The target is an HTH cro/C1-type domain-containing protein.

Target sequence: MQKPALTGQGSAPSDGQVTILPPDPDLTALRVVLARLRAERGWTFDELADHSGLARRTLIDLEHGRTTGSVTTWHTLAHTFDVPIEHFLSALCDDHTPPGTTTA

Starting nanobody, numbered sequentially along the chain: QVQLQESGGGLVQAGGSLRLSCAVSGSSVRLLVRGWYRQAPGKQREFVASIYHSGFTNYRDSVKGRFTISRDNAKNTVYLQMNSLKPEDTAVYYCNAMGLPRSSYYGLYYYWGQGTQVTVSS

The two are predicted to dock like this:
């Protein structure tokens, strides 16, 4: 839907409701971050499974994009790699402006 | 095509310093992480340092406190400041990056530079 062209000010909707939906999460960027952390440690998927307690298949599916993973899974991975949890979450906004960086 | 170009290598005495630079050209991809690996003769290539999209940095244990990775996003360049150099740091240093091509939404792409020699003499 185009911006409502009907307002005289151009900054506010005139007589219709405009709904701007949040951007989609960049799940591919999240997988890149996971893949690089594992590579930097020199870990195989078996070693990552041993360090994280997650099943080997779960880790392969995450890295290959077959699943997105639960909040619990990413919390476990952040602790396993000893990285801030927000390191993973910030990847979700790699292809758009992160929320909370624009003041009113 | 993305190309990574290293510079700043050379010969230095133990205890000395060098700064490596890695410039990116042909920006057709979003780079989520850039970093450095090194390879000494007869050894496997090993991770040295990385800087992620978030600003998070990671270091091989043996270089922590001596090496500092940084970036200048406006110049599309990453730097490795190497202080208190030791003969064990002698290697070819390779810039590396991982990212996503702008024309493709699938696949994990990584890129390597040609390498720059760092030689630390006793």
């Amino acid at each position: 839907m185009q911006k409502p062209a009907l307002t005289g000010q151009g900054s506010a909707p005139s007589d219709g409701q405009v709904t701007i939906l949040p951007p989609d999460p960049d799940l591919t960027a999240l997988r890149v971050v996971l893949a690089r952390l594992r590579a930097e440690r020199g870990w195989t998927f078996d070693e990552l499974a041993d360090h994280s307690g997650l099943a080997r298949r779960t880790l392969i599916d995450l890295e290959h994009g077959r699943t997105t993973g639960s909040v619990t899974t990413w919390h476990t991975l952040a602790h396993t790699f000893d990285v801030p949890i927000e390191h993973f979450l910030s990847a979700l906004c790699d292809d758009h402006t992160p929320p909370g960086t624009t003041t009113a | 095509q993305v190309q990574l170009q290293e510079s700043g290598g050379g010969l230095v005495q133990a205890g000395g310093s060098l700064r490596l630079s890695c410039a990116v050209s042909g920006s057709s991809v979003r780079l989520l992480v850039r970093g450095w690996y090194r390879q000494a003769p007869g050894k496997q290539r090993e991770f040295v340092a990385s800087i992620y999209h978030s600003g998070f940095t990671n270091y091989r244990d043996s270089v922590k406190g001596r090496f500092t990775i940084s970036r200048d996003n406006a110049k599309n360049t990453v730097y490795l400041q190497m202080n208190s150099l030791k003969p064990e740091d002698t290697a070819v240093y390779y810039c590396n990056a991982m990212g996503l091509p702008r024309s493709s939404y699938y696949g994990l792409y990584y890129y390597w530079g040609q390498g720059t020699q760092v030689t630390v003499s006793s």

Every structure and every effect on binding described here comes from computation, not experiment.

The first design applies p.Phe56Asp and p.Leu100Phe to the starting nanobody, which is the incumbent, or best design so far. The binder's Phe56, in CDR2, rests against target Val83, Pro84 and His87, while its Leu100, in CDR3, meets target Thr28, Ala29 and Val32. Due to these mutations, the predicted interaction is severely undermined. No reliable bound arrangement emerges. Aspartate may bring charge onto a largely nonpolar patch, or phenylalanine may crowd the target helix, but the two effects cannot be separated.

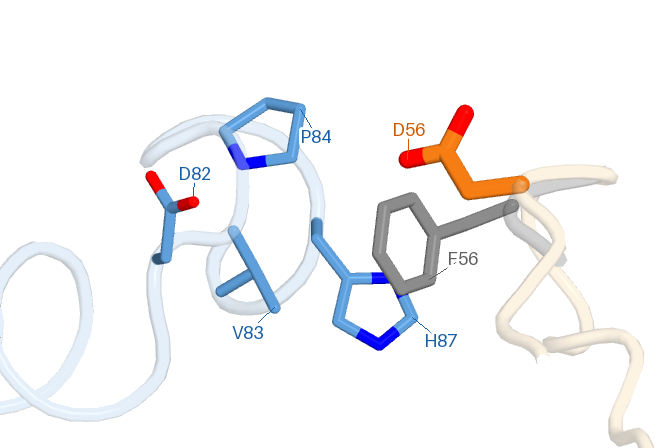
p.Phe56Asp is laid onto the earlier pose near target Val83, Pro84 and His87, with the old side chain gray, the new one orange and target residues blue. These views use one predicted model apiece and draw its polar contacts as dashes; the description keeps to bonds found in a majority of the models.

The next design carries p.Tyr110Trp, at a CDR3 position where tyrosine makes no consistent contact with the target. The variant's predicted affinity increases. Trp110 lies against target Arg36 and Ala39, probably because its larger ring system reaches surface that tyrosine cannot, and tryptophan is a good partner for arginine. Elsewhere, binder Leu108 gains contact with target Arg31, while binder Tyr52 loses target Val33. This design becomes the incumbent.

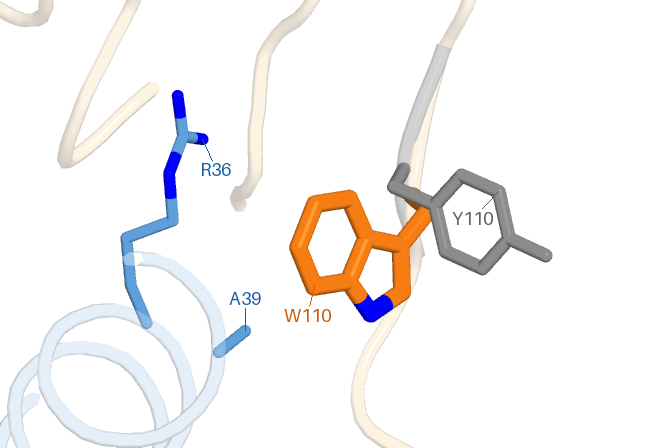
p.Tyr110Trp is shown with target Arg36 and Ala39.

Two binder glycines change in p.Gly35Asn and p.Gly99Pro. Gly35, in CDR1, only grazes target Arg36, and Gly99, in CDR3, only grazes target Val32. On this prediction, the pair would make binding much weaker. The complex cannot be modelled with confidence. Such faint contacts do not explain the loss, although there may be no room for a side chain at 35, or proline may distort CDR3. The incumbent stays.

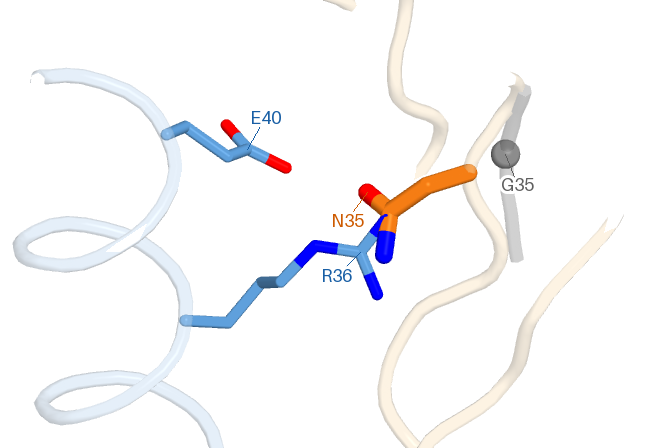
p.Gly35Asn is laid onto the earlier pose beside target Arg36 and Glu40.

Another design combines p.Gly35Ala, next to target Arg36, with p.Phe56Tyr, at the ring that contacts target Val83, Pro84 and His87. If these mutations are introduced into the binder, binding is expected to weaken sharply. The variant has no dependable placement on the target and is dropped. It adds only a methyl and a hydroxyl, which suggests a tight fit at one or both sites.

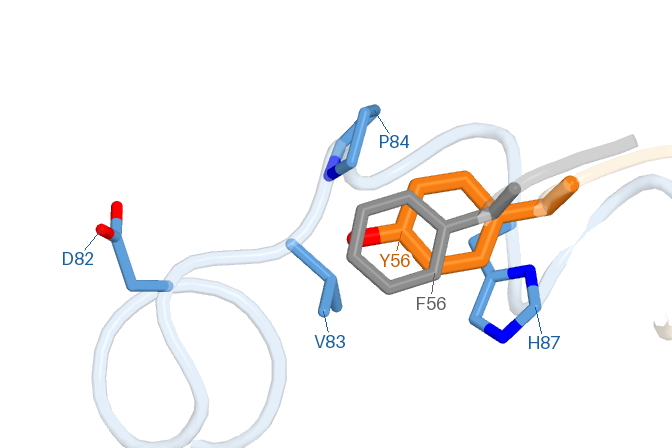
p.Phe56Tyr is shown with target Val83, Pro84 and His87.

Next come p.Tyr52Asn and p.Leu108Met. The binder's Tyr52, in CDR2, contacts target Arg36, Leu37, Glu40 and His87 and hydrogen-bonds to Glu40. Its Leu108, in CDR3, lies on target Arg31 and Val32. Due to this pair, the modelled interaction is greatly undermined. The binding position becomes uncertain, and the incumbent remains. Asparagine is probably too short to span the tyrosine's partners, though the more flexible methionine may also contribute.

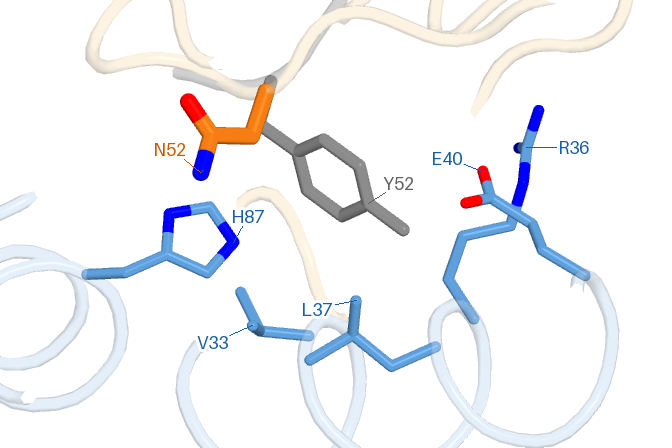
p.Tyr52Asn is laid onto the earlier pose among target Arg36, Leu37, Glu40 and His87.

The single mutation p.Arg30Gln alters a CDR1 arginine that forms salt bridges with target Asp26 and Asp94 and also contacts Asp95. The variant's computed affinity decreases steeply. No convincing complex is obtained, so the binder keeps Arg30. Glutamine can form hydrogen bonds but is shorter and neutral, and these acidic target loops appear to need a positive charge within reach.

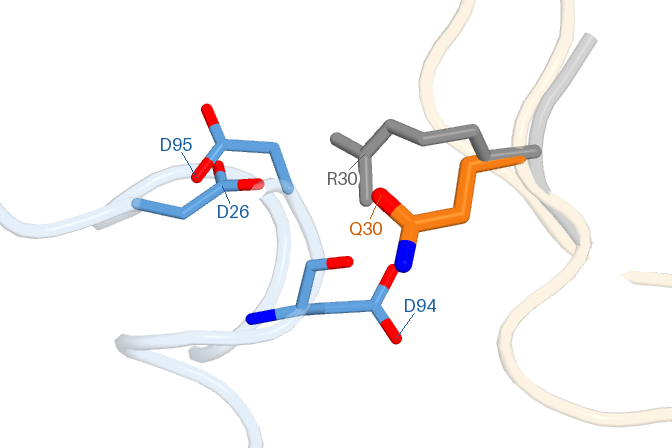
p.Arg30Gln is laid onto the earlier pose near target Asp26, Asp94 and Asp95.

With p.Leu108Gly, the binder gives up the side chain that covers target Arg31 and Val32. On this prediction, the mutation would make binding far weaker. The model finds no trustworthy fit, and Leu108 is retained. Glycine presumably uncovers nonpolar surface on the helix and may also loosen CDR3.

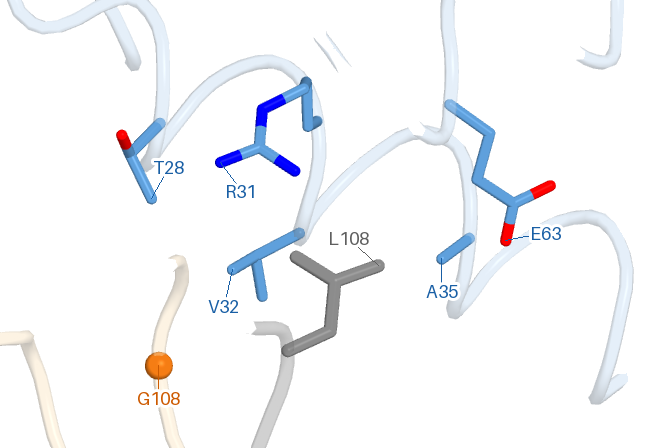
p.Leu108Gly is laid onto the earlier pose beside target Arg31 and Val32.

The mutations p.Tyr52Trp and p.Phe56Leu change two CDR2 rings. Tyr52 hydrogen-bonds to target Glu40 amid Arg36, Leu37 and His87, and Phe56 contacts target Val83, Pro84 and His87. If both are introduced, binding is predicted to weaken. Trp52 touches target Val32, Val33, Arg36 and His87 but loses Leu37 and Glu40, while Leu56 keeps only His87. Binder His53 also loses its hydrogen bonds to target Ser90 and the Ala91 backbone. The altered shapes seem to unseat CDR2, and neither is adopted.

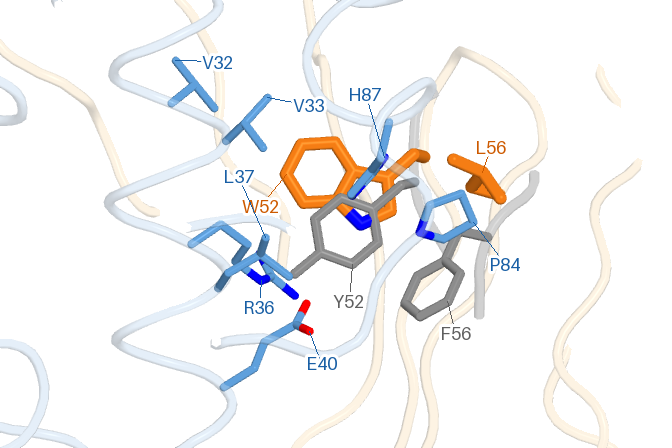
p.Tyr52Trp and p.Phe56Leu are shown with target Val32, Val33, Arg36, Glu40, Pro84 and His87.

Also in CDR2, p.Ser54Gly and p.Asn58Thr replace residues that hydrogen-bond to target His87 and Glu40, respectively. Due to these mutations, the predicted interaction is reinforced. Gly54 gives up its hydrogen bond and just brushes target Asp94, whereas Thr58 keeps the bond to Glu40 and also nestles against it. Binder Ser50 gains a hydrogen bond to target Arg36, binder His53 settles against target Asp94, and binder Tyr52 trades target Leu37 for Val33. Binder Arg30 and Leu32 lose contact with target Asp95 and Asp94, respectively. The loop may be finding a better seat, though neither mutation can be credited alone. Both enter the incumbent.

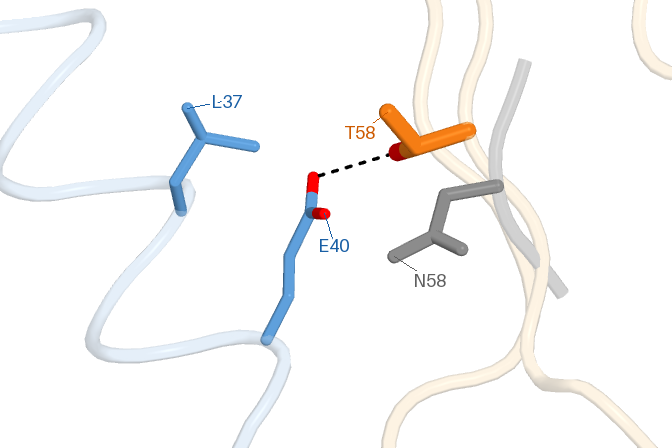
p.Asn58Thr is shown with target Leu37 and Glu40.

In CDR3, p.Tyr105Pro and p.Tyr106Gly remove adjacent rings. The binder's Tyr105 hydrogen-bonds through its backbone to target Arg31, and Tyr106 only skims target Arg31, His64 and Arg66. The variant's modelled affinity increases. Pro105 has no persistent target contact, and the backbone hydrogen bond to Arg31 passes to Gly106. The contacts alone do not explain the gain, but proline followed by glycine often favors a turn, which may suit this loop. Both mutations are carried forward.

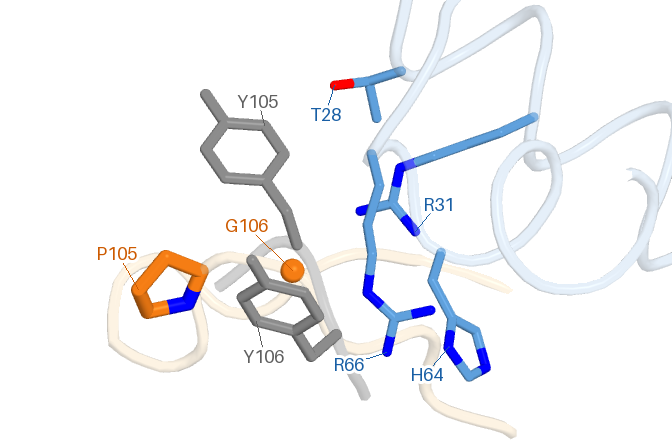
p.Tyr105Pro and p.Tyr106Gly are shown with target Thr28, Arg31, His64 and Arg66.

The following design pairs p.Leu32Tyr with p.His53Ser. The binder's Leu32, in CDR1, touches target Ala29 and Val32, and its His53, in CDR2, leans on and hydrogen-bonds to target Asp94. On this prediction, the pair would make binding stronger. Tyr32 keeps both of leucine's partners and adds target Thr28, which binder Leu100 relinquishes. Ser53 preserves the hydrogen bond to Asp94. The ring plausibly covers the helix more fully, while a small hydroxyl suffices at the aspartate, but their separate contributions are unknown. This is the new incumbent.

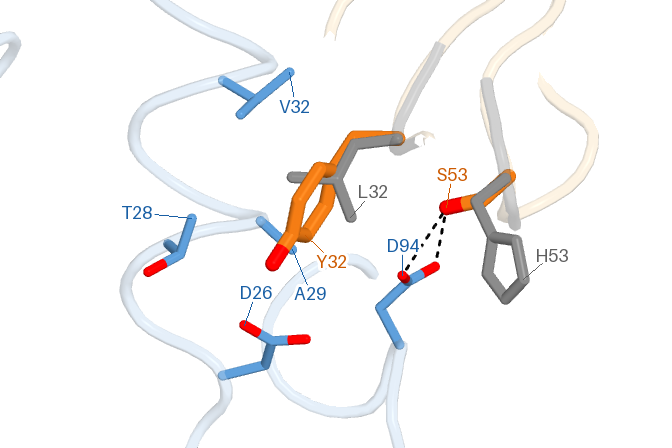
p.Leu32Tyr and p.His53Ser are shown with target Thr28, Ala29, Val32 and Asp94.

Next are p.Tyr52Phe and p.Met98Leu. The binder's Tyr52 now contacts target Val33, Arg36 and His87 and still hydrogen-bonds to Glu40, while Met98, in CDR3, lies along target Arg36. If these mutations are introduced, binding is expected to weaken. Phe52 retains the ring contacts but has no hydroxyl for Glu40, and Leu98 touches target Val32 instead of Arg36. Either loss could account for the decline, and the incumbent is unchanged.

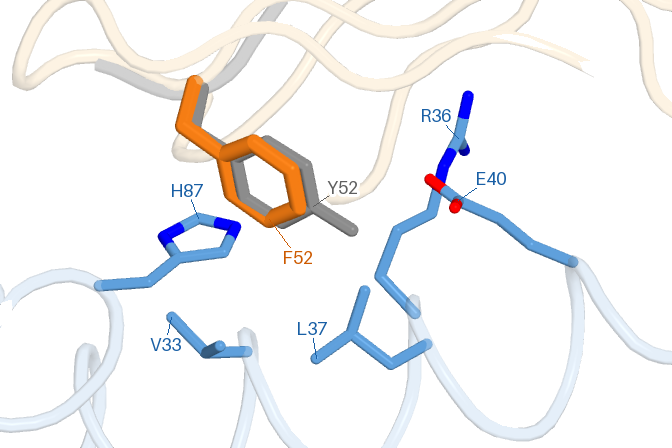
p.Tyr52Phe is shown with target Val33, Arg36, Glu40 and His87.

The mutations p.Tyr52His and p.Ser53Thr alter CDR2 neighbors that hydrogen-bond to target Glu40 and Asp94, respectively. Due to these changes, the computed interaction is heavily undermined. The bound orientation is unresolved, and the design is set aside. Histidine may be too short to reach Glu40 while filling the tyrosine's space, and threonine's extra methyl may crowd the loop.

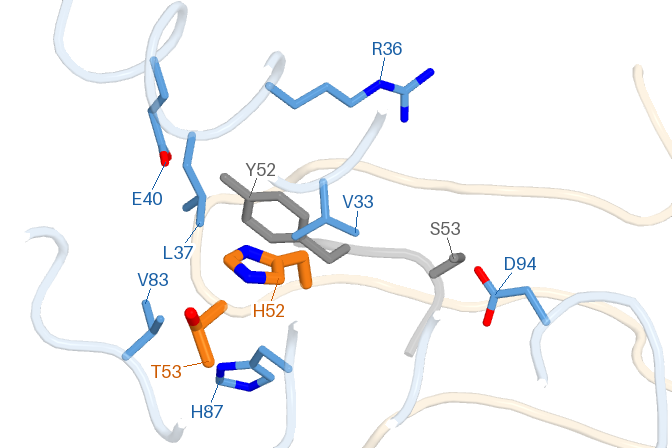
p.Tyr52His and p.Ser53Thr are shown with target Val33, Arg36, Glu40, His87 and Asp94.

Another design joins p.Phe56Tyr to p.Asn96Gly. The binder's Phe56 now rests on target Glu86 and His87, and Asn96, in CDR3, hydrogen-bonds to target Arg36. The variant's predicted affinity decreases greatly. No credible complex results, so the incumbent stands. Glycine cannot supply the side-chain bond to Arg36. Tyr56 has also appeared in two sharply poorer designs, but never alone, so its role remains uncertain.

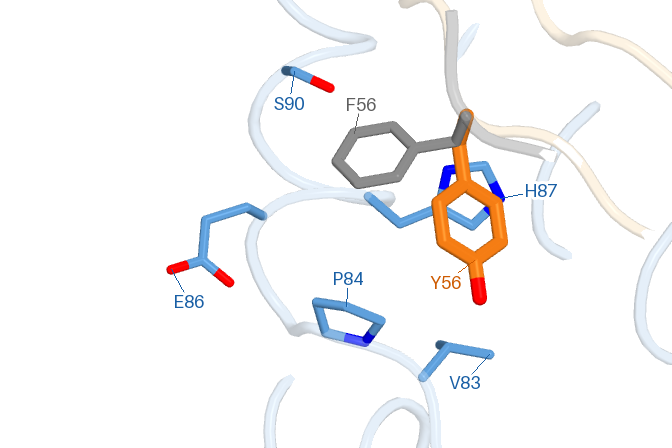
p.Phe56Tyr is shown with target Pro84, Glu86 and His87.

With p.Tyr52Gln and p.Asn96Arg, two binder residues that contact target Arg36 change together, Tyr52 also being a hydrogen-bond partner of target Glu40. On this prediction, the mutations would make binding much weaker. The nanobody cannot be placed with any assurance, and neither is kept. Glutamine lacks the flat aromatic face, and a new arginine could repel the target's Arg36.

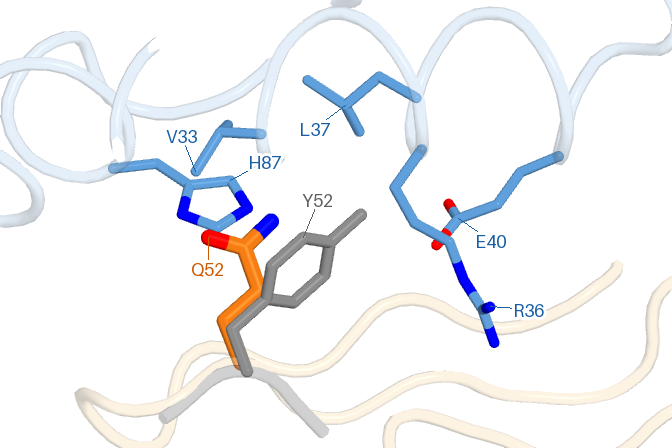
p.Tyr52Gln is laid onto the earlier pose among target Val33, Arg36, Glu40 and His87.

A further design carries p.Tyr32Trp and p.Thr58Arg. The binder's Tyr32 covers target Thr28, Ala29 and Val32, and its Thr58 sits against target Glu40 with a hydrogen bond. If this pair is introduced, binding is predicted to weaken drastically. The model yields no reliable arrangement, and the incumbent holds. Although arginine complements glutamate in charge, it may be too long here, or tryptophan may overfill its site.

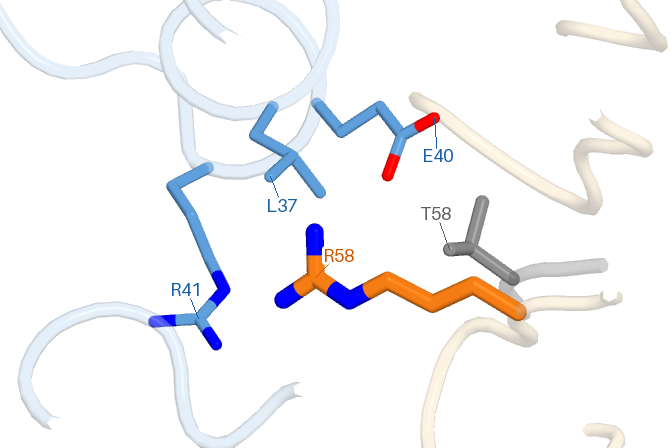
p.Thr58Arg is laid onto the earlier pose near target Leu37, Glu40 and Arg41.

The best design overall therefore carries p.Leu32Tyr, p.His53Ser, p.Ser54Gly, p.Asn58Thr, p.Tyr105Pro, p.Tyr106Gly and p.Tyr110Trp. It is predicted to bind far better than the starting nanobody, through a confidently modelled interface.

Its sequence is: QVQLQESGGGLVQAGGSLRLSCAVSGSSVRLYVRGWYRQAPGKQREFVASIYSGGFTTYRDSVKGRFTISRDNAKNTVYLQMNSLKPEDTAVYYCNAMGLPRSSPGGLYWYWGQGTQVTVSS

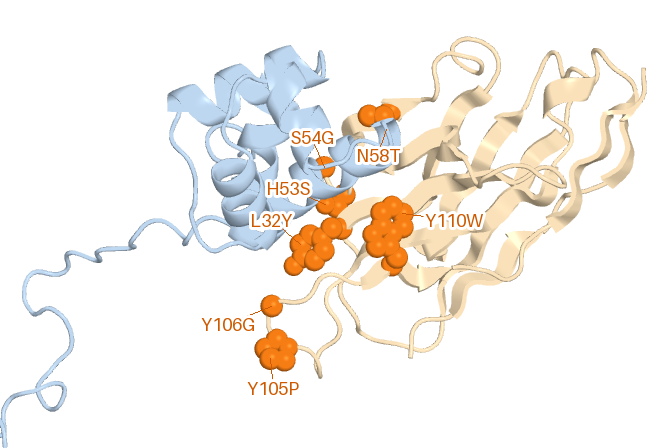
The whole final complex shows the target in pale blue and the binder in pale orange, with side chains that differ from the start as orange spheres.

The predictions favor a binder that covers the target helix from Thr28 to Glu40 with nonpolar surface and satisfies the nearby charges. Coverage comes from binder Tyr32, Met98, Leu108 and Trp110, with Phe56 on a second helix at target Glu86 and His87. Binder Arg30 supplies positive charge for target Asp26 and Asp94. Short, neutral polar side chains serve at binder positions 50, 53, 58 and 96, bonding to target Arg36, Glu40 and Asp94. Position 52 appears to need both ring and hydroxyl, since every design replacing its tyrosine fares worse, although each includes a second mutation. Glycine at 54 and the Pro105–Gly106 pair seem to suit the loops.

The predictions most clearly disfavor neutralizing binder Arg30 or stripping the side chain from Leu108. On the less certain evidence of paired mutations, they also argue against replacing Phe56, Gly35 or Gly99, placing arginine at 58 or 96, or enlarging Tyr32 to tryptophan.